A tryptophan on one of the target's strands lies amid the site considered here, with other aromatic side chains beside it and a helix and loops rich in glycine and proline nearby. The target is a metallophosphoesterase from Oceanithermus, or possibly one domain of it. The binder is a 91-residue miniprotein with an acidic N-terminal tail and three helices. All structures and outcomes here are computed, and none rests on measurement.

Target sequence: MTRLYHISDIHVASKYFQPQLMEQLVDEVNRERPDLLVISGDLTDRGLAYEYEEAARWTGRFEVPMLVTPGNHDSRNVGYVHFEELYGSRYRVVRLPGVHIVAADSSEPDLDEGRIGRSIYPWLHEALDSAAEGDLKVFVTHHHLLPVPGAGRERNILQDAGDLLKVLVDHGVELVLNGHKHVPWVWRFEEMLIVNAGTATTNRLRGKGRPSFAIIDLTDEAITVRHKYYDGSEDTLHHPLKRRTPA

Starting binder: DDDDDDDDDDDDADDAEALAQARAIAAVLMQYMAGMSKAEKRRVLRAFAEAVGEQIDYLADMDRSDPEIRRAYRVNKKLLRILDRELHALR

Structure prediction before any mutation:
């Protein structure tokens, strides 16, 4: 069994940022010790160097391996340069026992709209093709690929979402992790779960929404997603996805 | 402000909003299916409709006094109707 924590939309330096929640999140992750912490973007508000320094001080407190992608806020003001200095490449492959994770930057500099972009697709095909036979394949990006119910009027969905979904399905990706809308949700699309994390540490929320993070358990038999809140309650917004590939 | 979705926070419980969200989801599905054969499109539509139906059943058992759960339920119901019409049109 592999356990991921999926967090998103931290927005350090935003007026909506809640340092007290970030303290609790650090304590939670370090206590529970998942195999990987996935941060699907929007660490900062305006992509400025001092915001990245503050974000790095917070994320440096996690005691588990991390995979981080930028979001649209992180790419403001040439912020992708600061991202790369502090977090490394915006395009990564992470391998865990039986699990293959590919992350890609969906942001475009100084835009709220996102796109993977045609020039990245050759790399994406190679990254996904490099998976070992039988690996559970995961894709991570910031922008949502399907509109999120309850997130209000649809804006800024990934512009090449349909083309990306085709590539992911054709490569047998089983799990997609993204953020952006601050509303936890899960779609089942083909043989994939598409997970939208809520905002982990802000009060930039819709309706009765609450800050949240996701706990994802990966086995040879199933993928299970739980959305957890800081009062200890949890939601499961789907039935567990049974994997069709025998061990 | 510079956030991408904050102007739709009104809680009007409104079928027009749910339909707009369902149509937006369907639009991505149409982009995904672009260039597929008629048989492939039917397979995709059936598979997604099944997933949406399972999600409707799951949401039906949740606390629908929560406006977010109620909206999600309505969106999925509208979406299922759109998918059914698309399947019928491909006969």

Each mutant is built on the best design so far, initially the starting binder, and is compared with it. Edits are always to the binder.

## Mutant 1: Ile25Phe and Tyr32Asn

Both edits fall in the first helix. Ile25 rests on the target's Pro147 and Trp187, while Tyr32 lies against its Leu165, Lys166, Val169 and Phe189 and hydrogen-bonds to its Glu190. Following these edits, the binder is predicted to bind much less tightly, and both are discarded. No reliable placement on the target emerges. Crowding at position 25 or lost packing at 32 could be responsible.

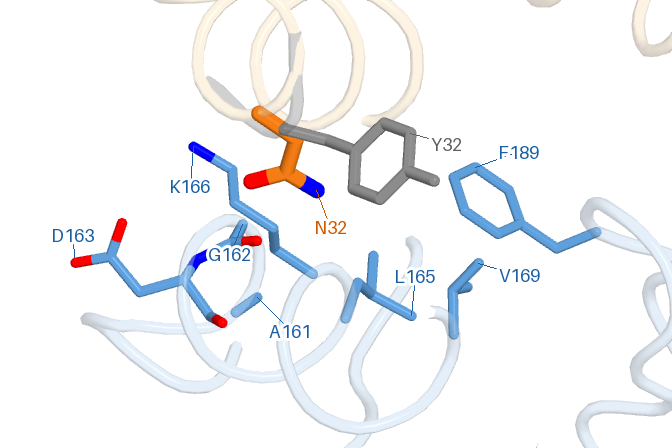
Tyr32Asn, overlaid on the earlier pose near the target's Leu165, Lys166, Val169 and Phe189, with the old side chain gray, the new one orange and target residues blue. Throughout, dashed lines are the polar contacts of just the one model drawn; the description keeps to bonds found in a majority of the models.

## Mutant 2: Phe48Asn

Phe48, in the second helix, packs against the target's Trp187 and Phe189. Probably, Phe48Asn leaves the binder binding far less tightly in the model, so phenylalanine stays. Asparagine only grazes the target's Arg188, Phe189 and Glu190. A small polar amide seems a poor substitute within an aromatic cluster.

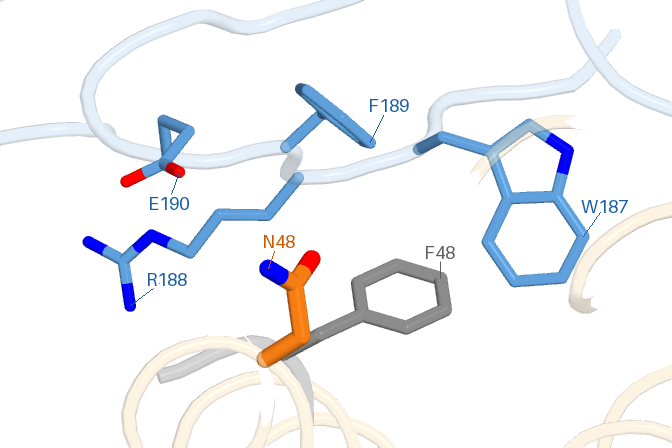
Phe48Asn beside the target's Trp187, Arg188, Phe189 and Glu190.

## Mutant 3: Ala24Leu

Ala24, in the first helix, touches the target's Pro147 and Glu154. With Ala24Leu, the predicted hold on the target is essentially unchanged, and the edit is not kept. Leucine retains the target's Pro147 and trades Glu154 for Ile157, suggesting room for a larger side chain but little reward.

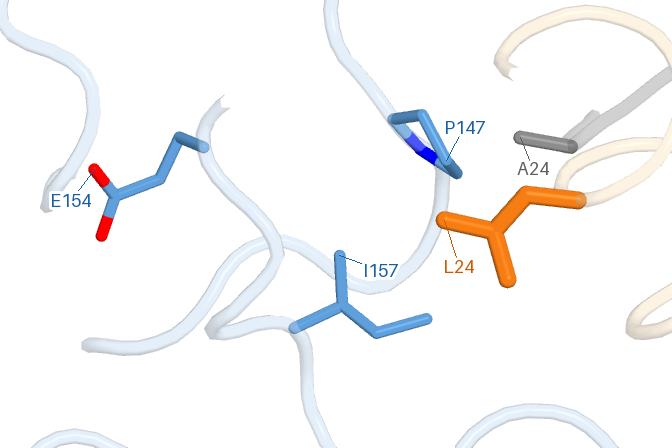
Ala24Leu with the target's Pro147, Glu154 and Ile157.

## Mutant 4: Asp66Asn

Asp66, in the loop before the third helix, just brushes the target's Lys208. Following Asp66Asn, the binder is expected to bind about as tightly as the best design so far, which stands. Asparagine finds no lasting partner, and the charge it removes apparently contributes little.

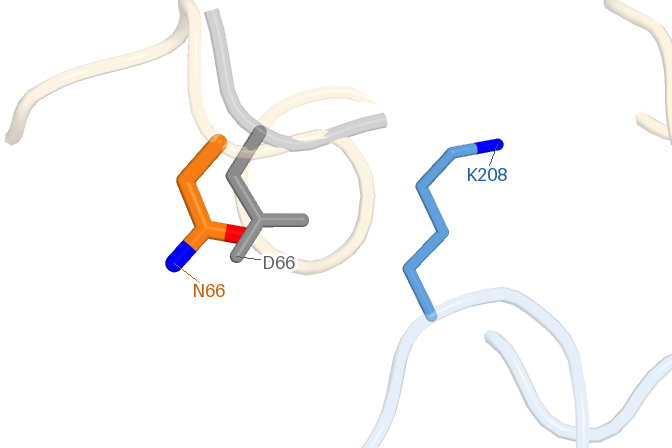
Asp66Asn near the target's Lys208.

## Mutant 5: Asp6Thr and Val44Asp

Asp6, in the tail, forms a salt bridge with the target's Arg204; Val44, in the second helix, is at the margin of the target's Glu190. Probably, the pair leaves the binder with a much weaker computed grip, and neither is retained. Thr6 has no stable contact, and Asp44 presses a negative charge against the target's Glu190. The lost attraction and the new repulsion are both plausible causes.

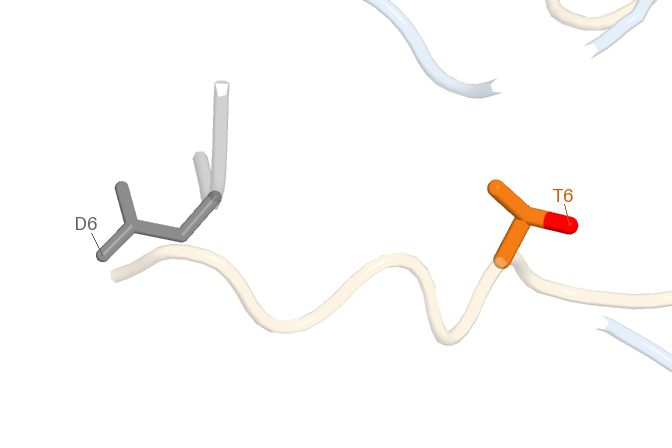
Asp6Thr, with the old binder overlaid on the new pose and no target residue near enough to draw.

## Mutant 6: Asp66Tyr and Glu68Ala

Asp66 skims the target's Lys208, and Glu68, in the third helix, skims its Gly150, Arg206 and Lys208. With these edits, the modelled hold stays much the same, and both are set aside. Tyr66 makes no persistent contact, and Ala68 scarcely reaches the target's Asp235 and Leu237. Weak contacts seem to be exchanged for equally weak ones.

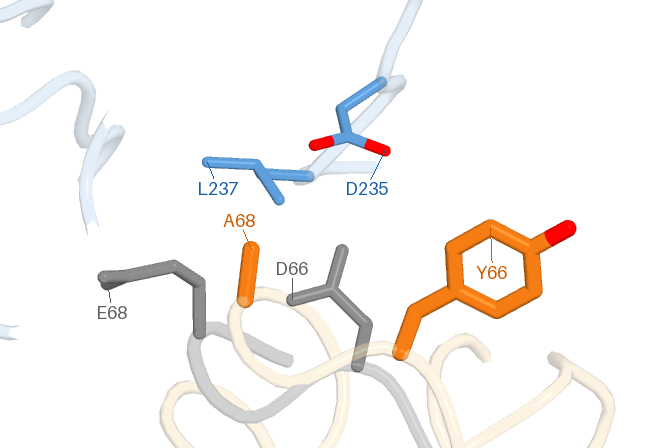
Glu68Ala and Asp66Tyr, with the old binder overlaid on the new pose, near the target's Asp235 and Leu237.

## Mutant 7: Tyr32Leu

This edit alone replaces the tyrosine that spans the target's Leu165, Lys166, Val169, Phe189 and Glu190. Following Tyr32Leu, the binder is predicted to bind less tightly, so tyrosine remains. Leucine reaches only the target's Ala161 and Leu165, and the binder shifts, drawing its Ile25 off the target's Trp187. Hydrophobicity is apparently not enough without the ring's reach or the hydroxyl's hydrogen bond.

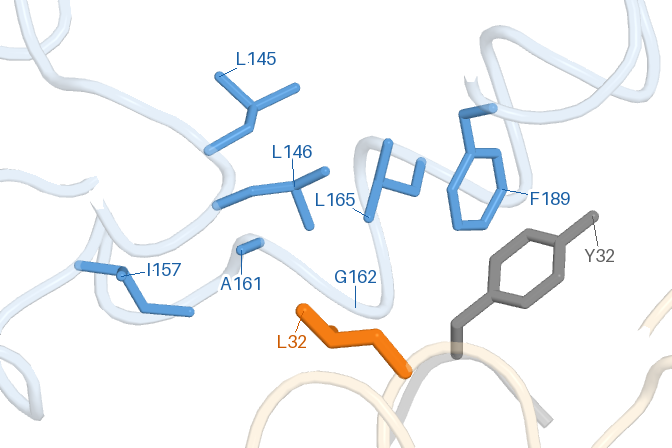
Tyr32Leu with the target's Ala161, Leu165 and Phe189.

## Mutant 8: Asp9Tyr and Tyr32Asp

Asp9, in the tail, has no regular partner, whereas Tyr32 packs broadly on the target and bonds to its Glu190. Probably, these edits leave the binder binding far less tightly, as modelled, and both are dropped. The complex has no dependable pose. Given the leucine result, position 32 is the likelier cause: aspartate removes the ring and brings charge to a largely nonpolar patch.

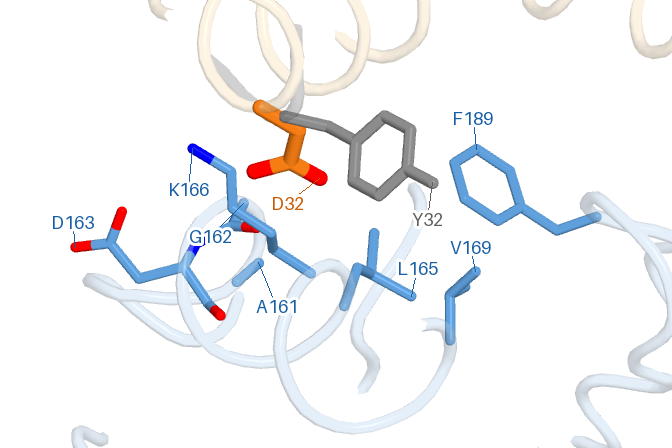
Tyr32Asp, overlaid on the earlier pose near the target's Leu165, Lys166, Val169 and Phe189.

## Mutant 9: Gln31Arg and Gln55Asp

Gln31, in the first helix, hydrogen-bonds to the backbone of the target's Gly162; Gln55, in the second, lies on its Trp185 and Trp187. With this pair, the predicted hold tightens, and the mutant becomes the best design so far. Arg31 still touches the target's Gly162 and adds a salt bridge to its Asp163, while Asp55 keeps only the target's Trp185. The binder's Val44 also settles on the target's Phe189. The new charge pair is an attractive explanation, but neither edit is tested alone.

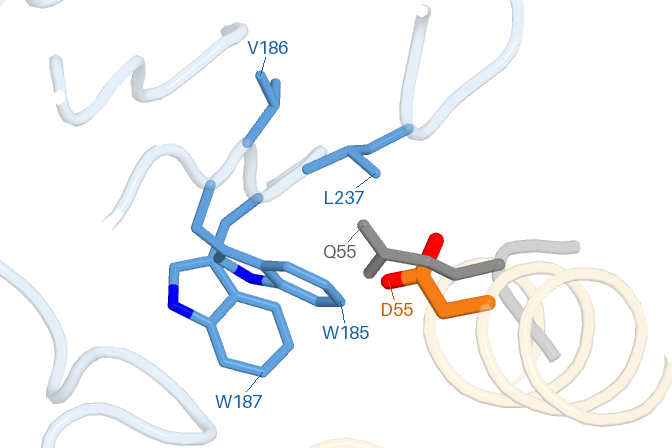
Gln55Asp beside the target's Trp185 and Trp187.

## Mutant 10: Val28Ile and Val75Thr

Val28, in the first helix, contacts the target's Leu146 and Ala161, and Val75, in the third, contacts its Pro149. Following these edits, the binder is expected to bind more tightly, and both are carried forward. Ile28 extends to the target's Pro147 as well, and Thr75 stays on its Pro149. Isoleucine's extra carbon may fill the nonpolar hollow better, although threonine's share cannot be separated.

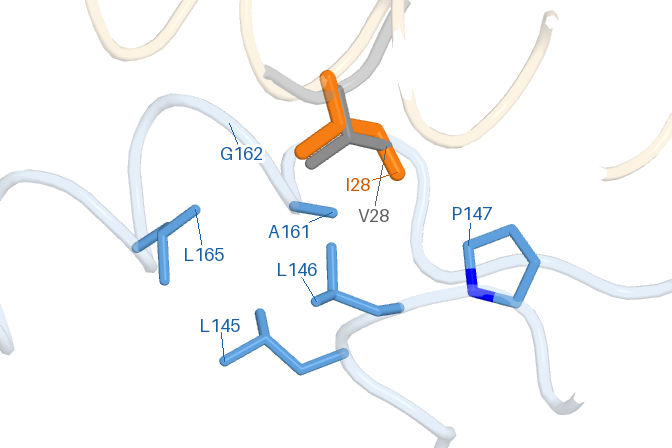
Val28Ile among the target's Leu146, Pro147 and Ala161.

## Mutant 11: Val44Gln

Val44 now rests on the target's Phe189. Probably, Val44Gln leaves the binder with far lower predicted affinity, so valine stays. Glutamine hydrogen-bonds to the target's Glu190 but gives up Phe189, and the binder's Tyr32 no longer packs against that glutamate. Together with the earlier aspartate, this suggests that polar groups here disturb a spot better served by a small hydrophobe.

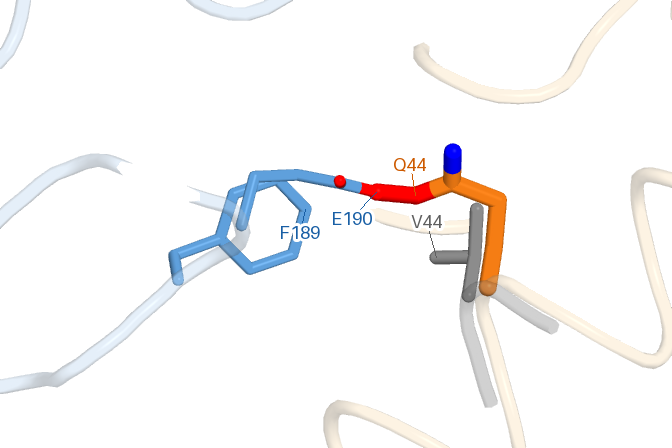
Val44Gln with the target's Phe189 and Glu190.

## Mutant 12: Glu54Asp

Glu54, in the second helix, starts out salt-bridged to the target's Arg188 but by now only grazes it. With Glu54Asp, the computed hold is about the same, and the edit is not adopted. Aspartate is just as peripheral, so side-chain length seems to matter little here.

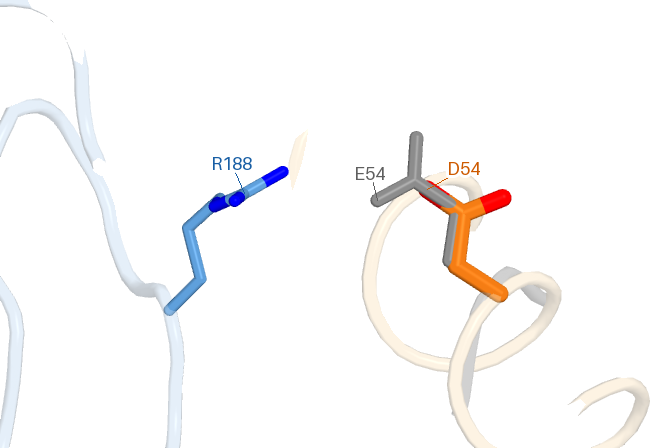
Glu54Asp near the target's Arg188.

## Mutant 13: Ile28Leu and Asp55Asn

Ile28 sits among the target's Leu146, Pro147 and Ala161, and Asp55 lies on its Trp185. Following these edits, the binder is predicted to bind less tightly, and neither is kept. Of those partners, Leu28 retains only Leu146, whereas Asn55 preserves the tryptophan contact. This points to leucine's different branching, though the lost charge at position 55 may contribute.

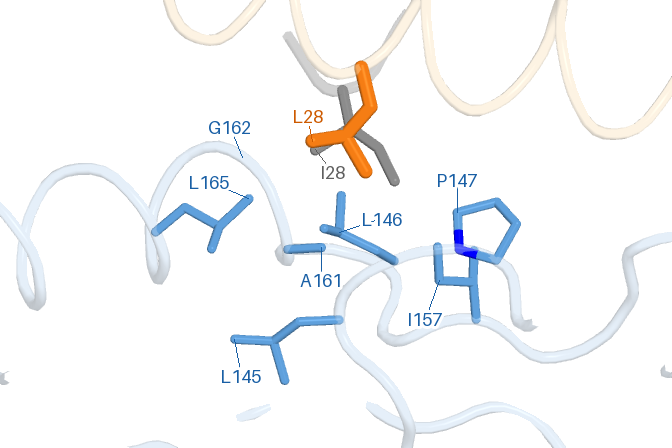
Ile28Leu with the target's Leu146, Pro147 and Ala161.

## Mutant 14: Ile28Arg

Here only Ile28 is replaced, in its hollow formed by the target's Leu146, Pro147 and Ala161. Probably, Ile28Arg leaves the binder binding much less tightly in the model, so isoleucine is retained. The binder adopts a different pose, with arginine hydrogen-bonded to the backbone of the target's Leu158. The hollow presumably cannot house a long, charged side chain.

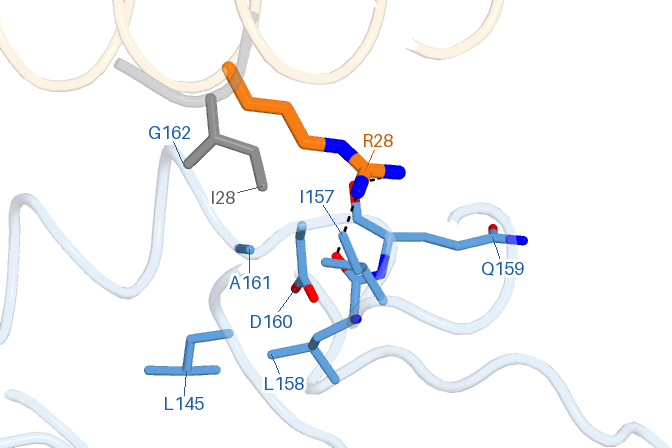
Ile28Arg near the target's Ile157, Leu158 and Ala161.

## Mutant 15: Asp66Glu

In the best design so far, Asp66 touches the target's Lys208 and hydrogen-bonds to its backbone. With Asp66Glu, the predicted hold is largely unchanged, and aspartate stays. Glutamate exchanges the backbone bond for a salt bridge with the same lysine, apparently an even trade at a tolerant position.

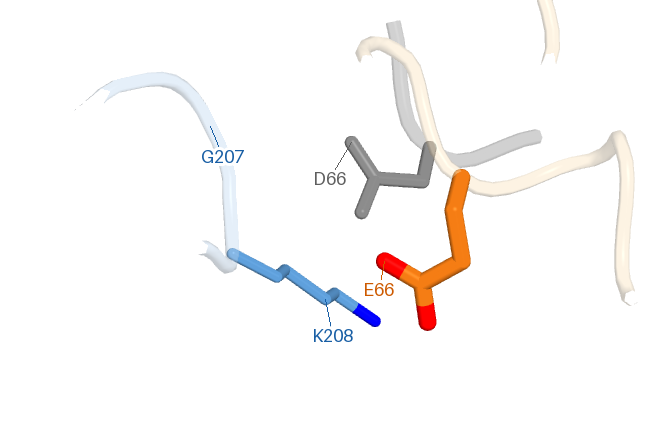
Asp66Glu beside the target's Gly207 and Lys208.

## Mutant 16: Ala51Asp and Leu59Tyr

In the second helix, Ala51 packs against the target's Arg188 and Leu59 against its Trp185. Following these edits, the binder is expected to bind less tightly, and both are discarded. Asp51 hardly reaches the arginine and forms no salt bridge. Tyr59 stays on the tryptophan, but the binder's neighboring Tyr58 loses the target's Asp235 and Leu237. Either larger side chain might unsettle this helix.

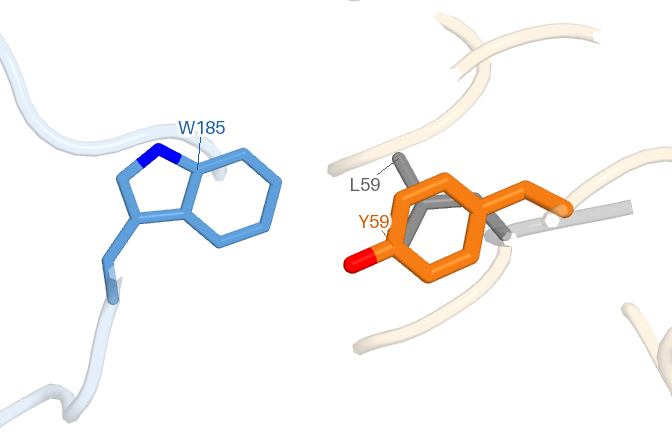
Leu59Tyr against the target's Trp185.

## Mutant 17: Glu68Phe

Glu68 makes only glancing contact with the target's Gly150, Arg206 and Gly207. Probably, Glu68Phe leaves the binder binding more tightly, by prediction, and this becomes the best design so far. The ring packs on the target's Gly150, Ala151 and Val183, and nearby the binder's Ser65 gains a hydrogen bond to the target's Lys208. Phenylalanine likely covers a nonpolar surface that glutamate suits poorly and the earlier alanine is too short to fill.

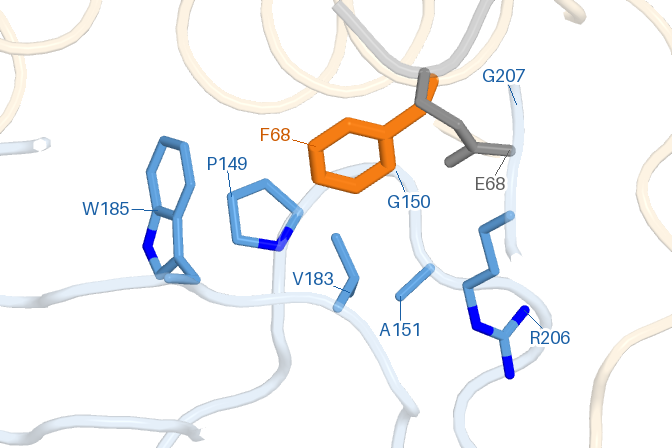
Glu68Phe with the target's Gly150, Ala151 and Val183.

## Mutant 18: Asp5Asn and Glu17Asp

Asp5, in the tail, lightly touches the target's Asn156, and Glu17, in the first helix, lies against its Arg153. With these edits, the modelled hold is about the same, and neither is carried forward. Asn5 brushes the target's Arg204, and Asp17 forms a salt bridge with its Arg153. The bridge brings no evident gain, perhaps because water competes for such charges.

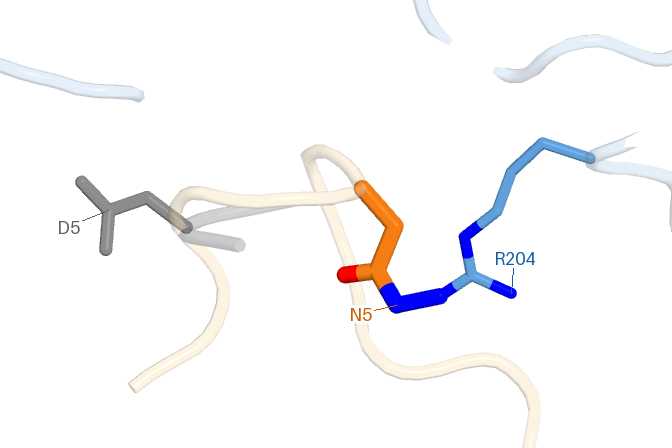
Asp5Asn, with the old binder overlaid on the new pose, near the target's Arg204.

## What the target asks of a binder

The best design overall is mutant 17, carrying Val28Ile, Gln31Arg, Gln55Asp, Glu68Phe and Val75Thr. Its interface is modelled with confidence, and it is predicted to bind far more tightly than the starting binder.

Final binder: DDDDDDDDDDDDADDAEALAQARAIAAILMRYMAGMSKAEKRRVLRAFAEAVGEDIDYLADMDRSDPFIRRAYRTNKKLLRILDRELHALR

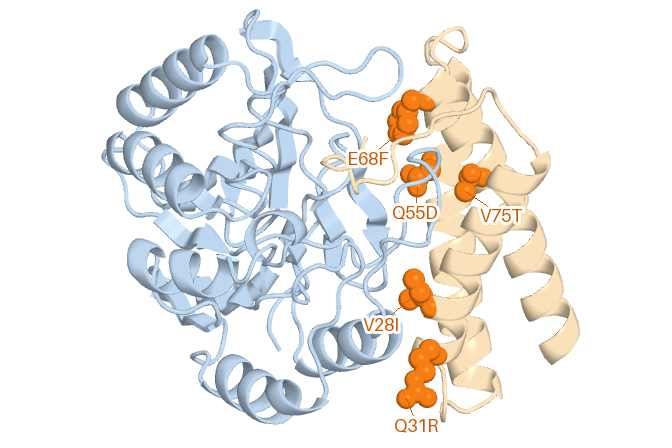
The whole final complex, with the target pale blue, the binder pale orange and the side chains that differ from the start as orange spheres.

The predictions favor well-fitted nonpolar packing, above all from aromatic rings: tyrosine at binder position 32, reaching from the target's Leu165 to its Glu190; phenylalanine at 48, on its Trp187 and Phe189; and phenylalanine at 68, over its Gly150, Ala151 and Val183. They also favor isoleucine at 28, against the target's Leu146, Pro147 and Ala161, and a small hydrophobe such as valine at 44. Arginine at 31, facing the target's Asp163, belongs to the preferred design, as do Asp55 and Thr75, though each arrives with another edit. The binder's Ile25, Ala51, Leu59 and Asp6 are prudent to keep, on similarly indirect evidence.

Binder positions 24, 54 and 66 tolerate the changes tried, as do 5 and 17 together, and a new salt bridge at 17 or 66 brings no predicted benefit. The predictions argue against replacing the rings at 32 and 48 with smaller side chains, forcing a long charged residue into position 28, or placing a polar or acidic group at 44 beside the target's Glu190.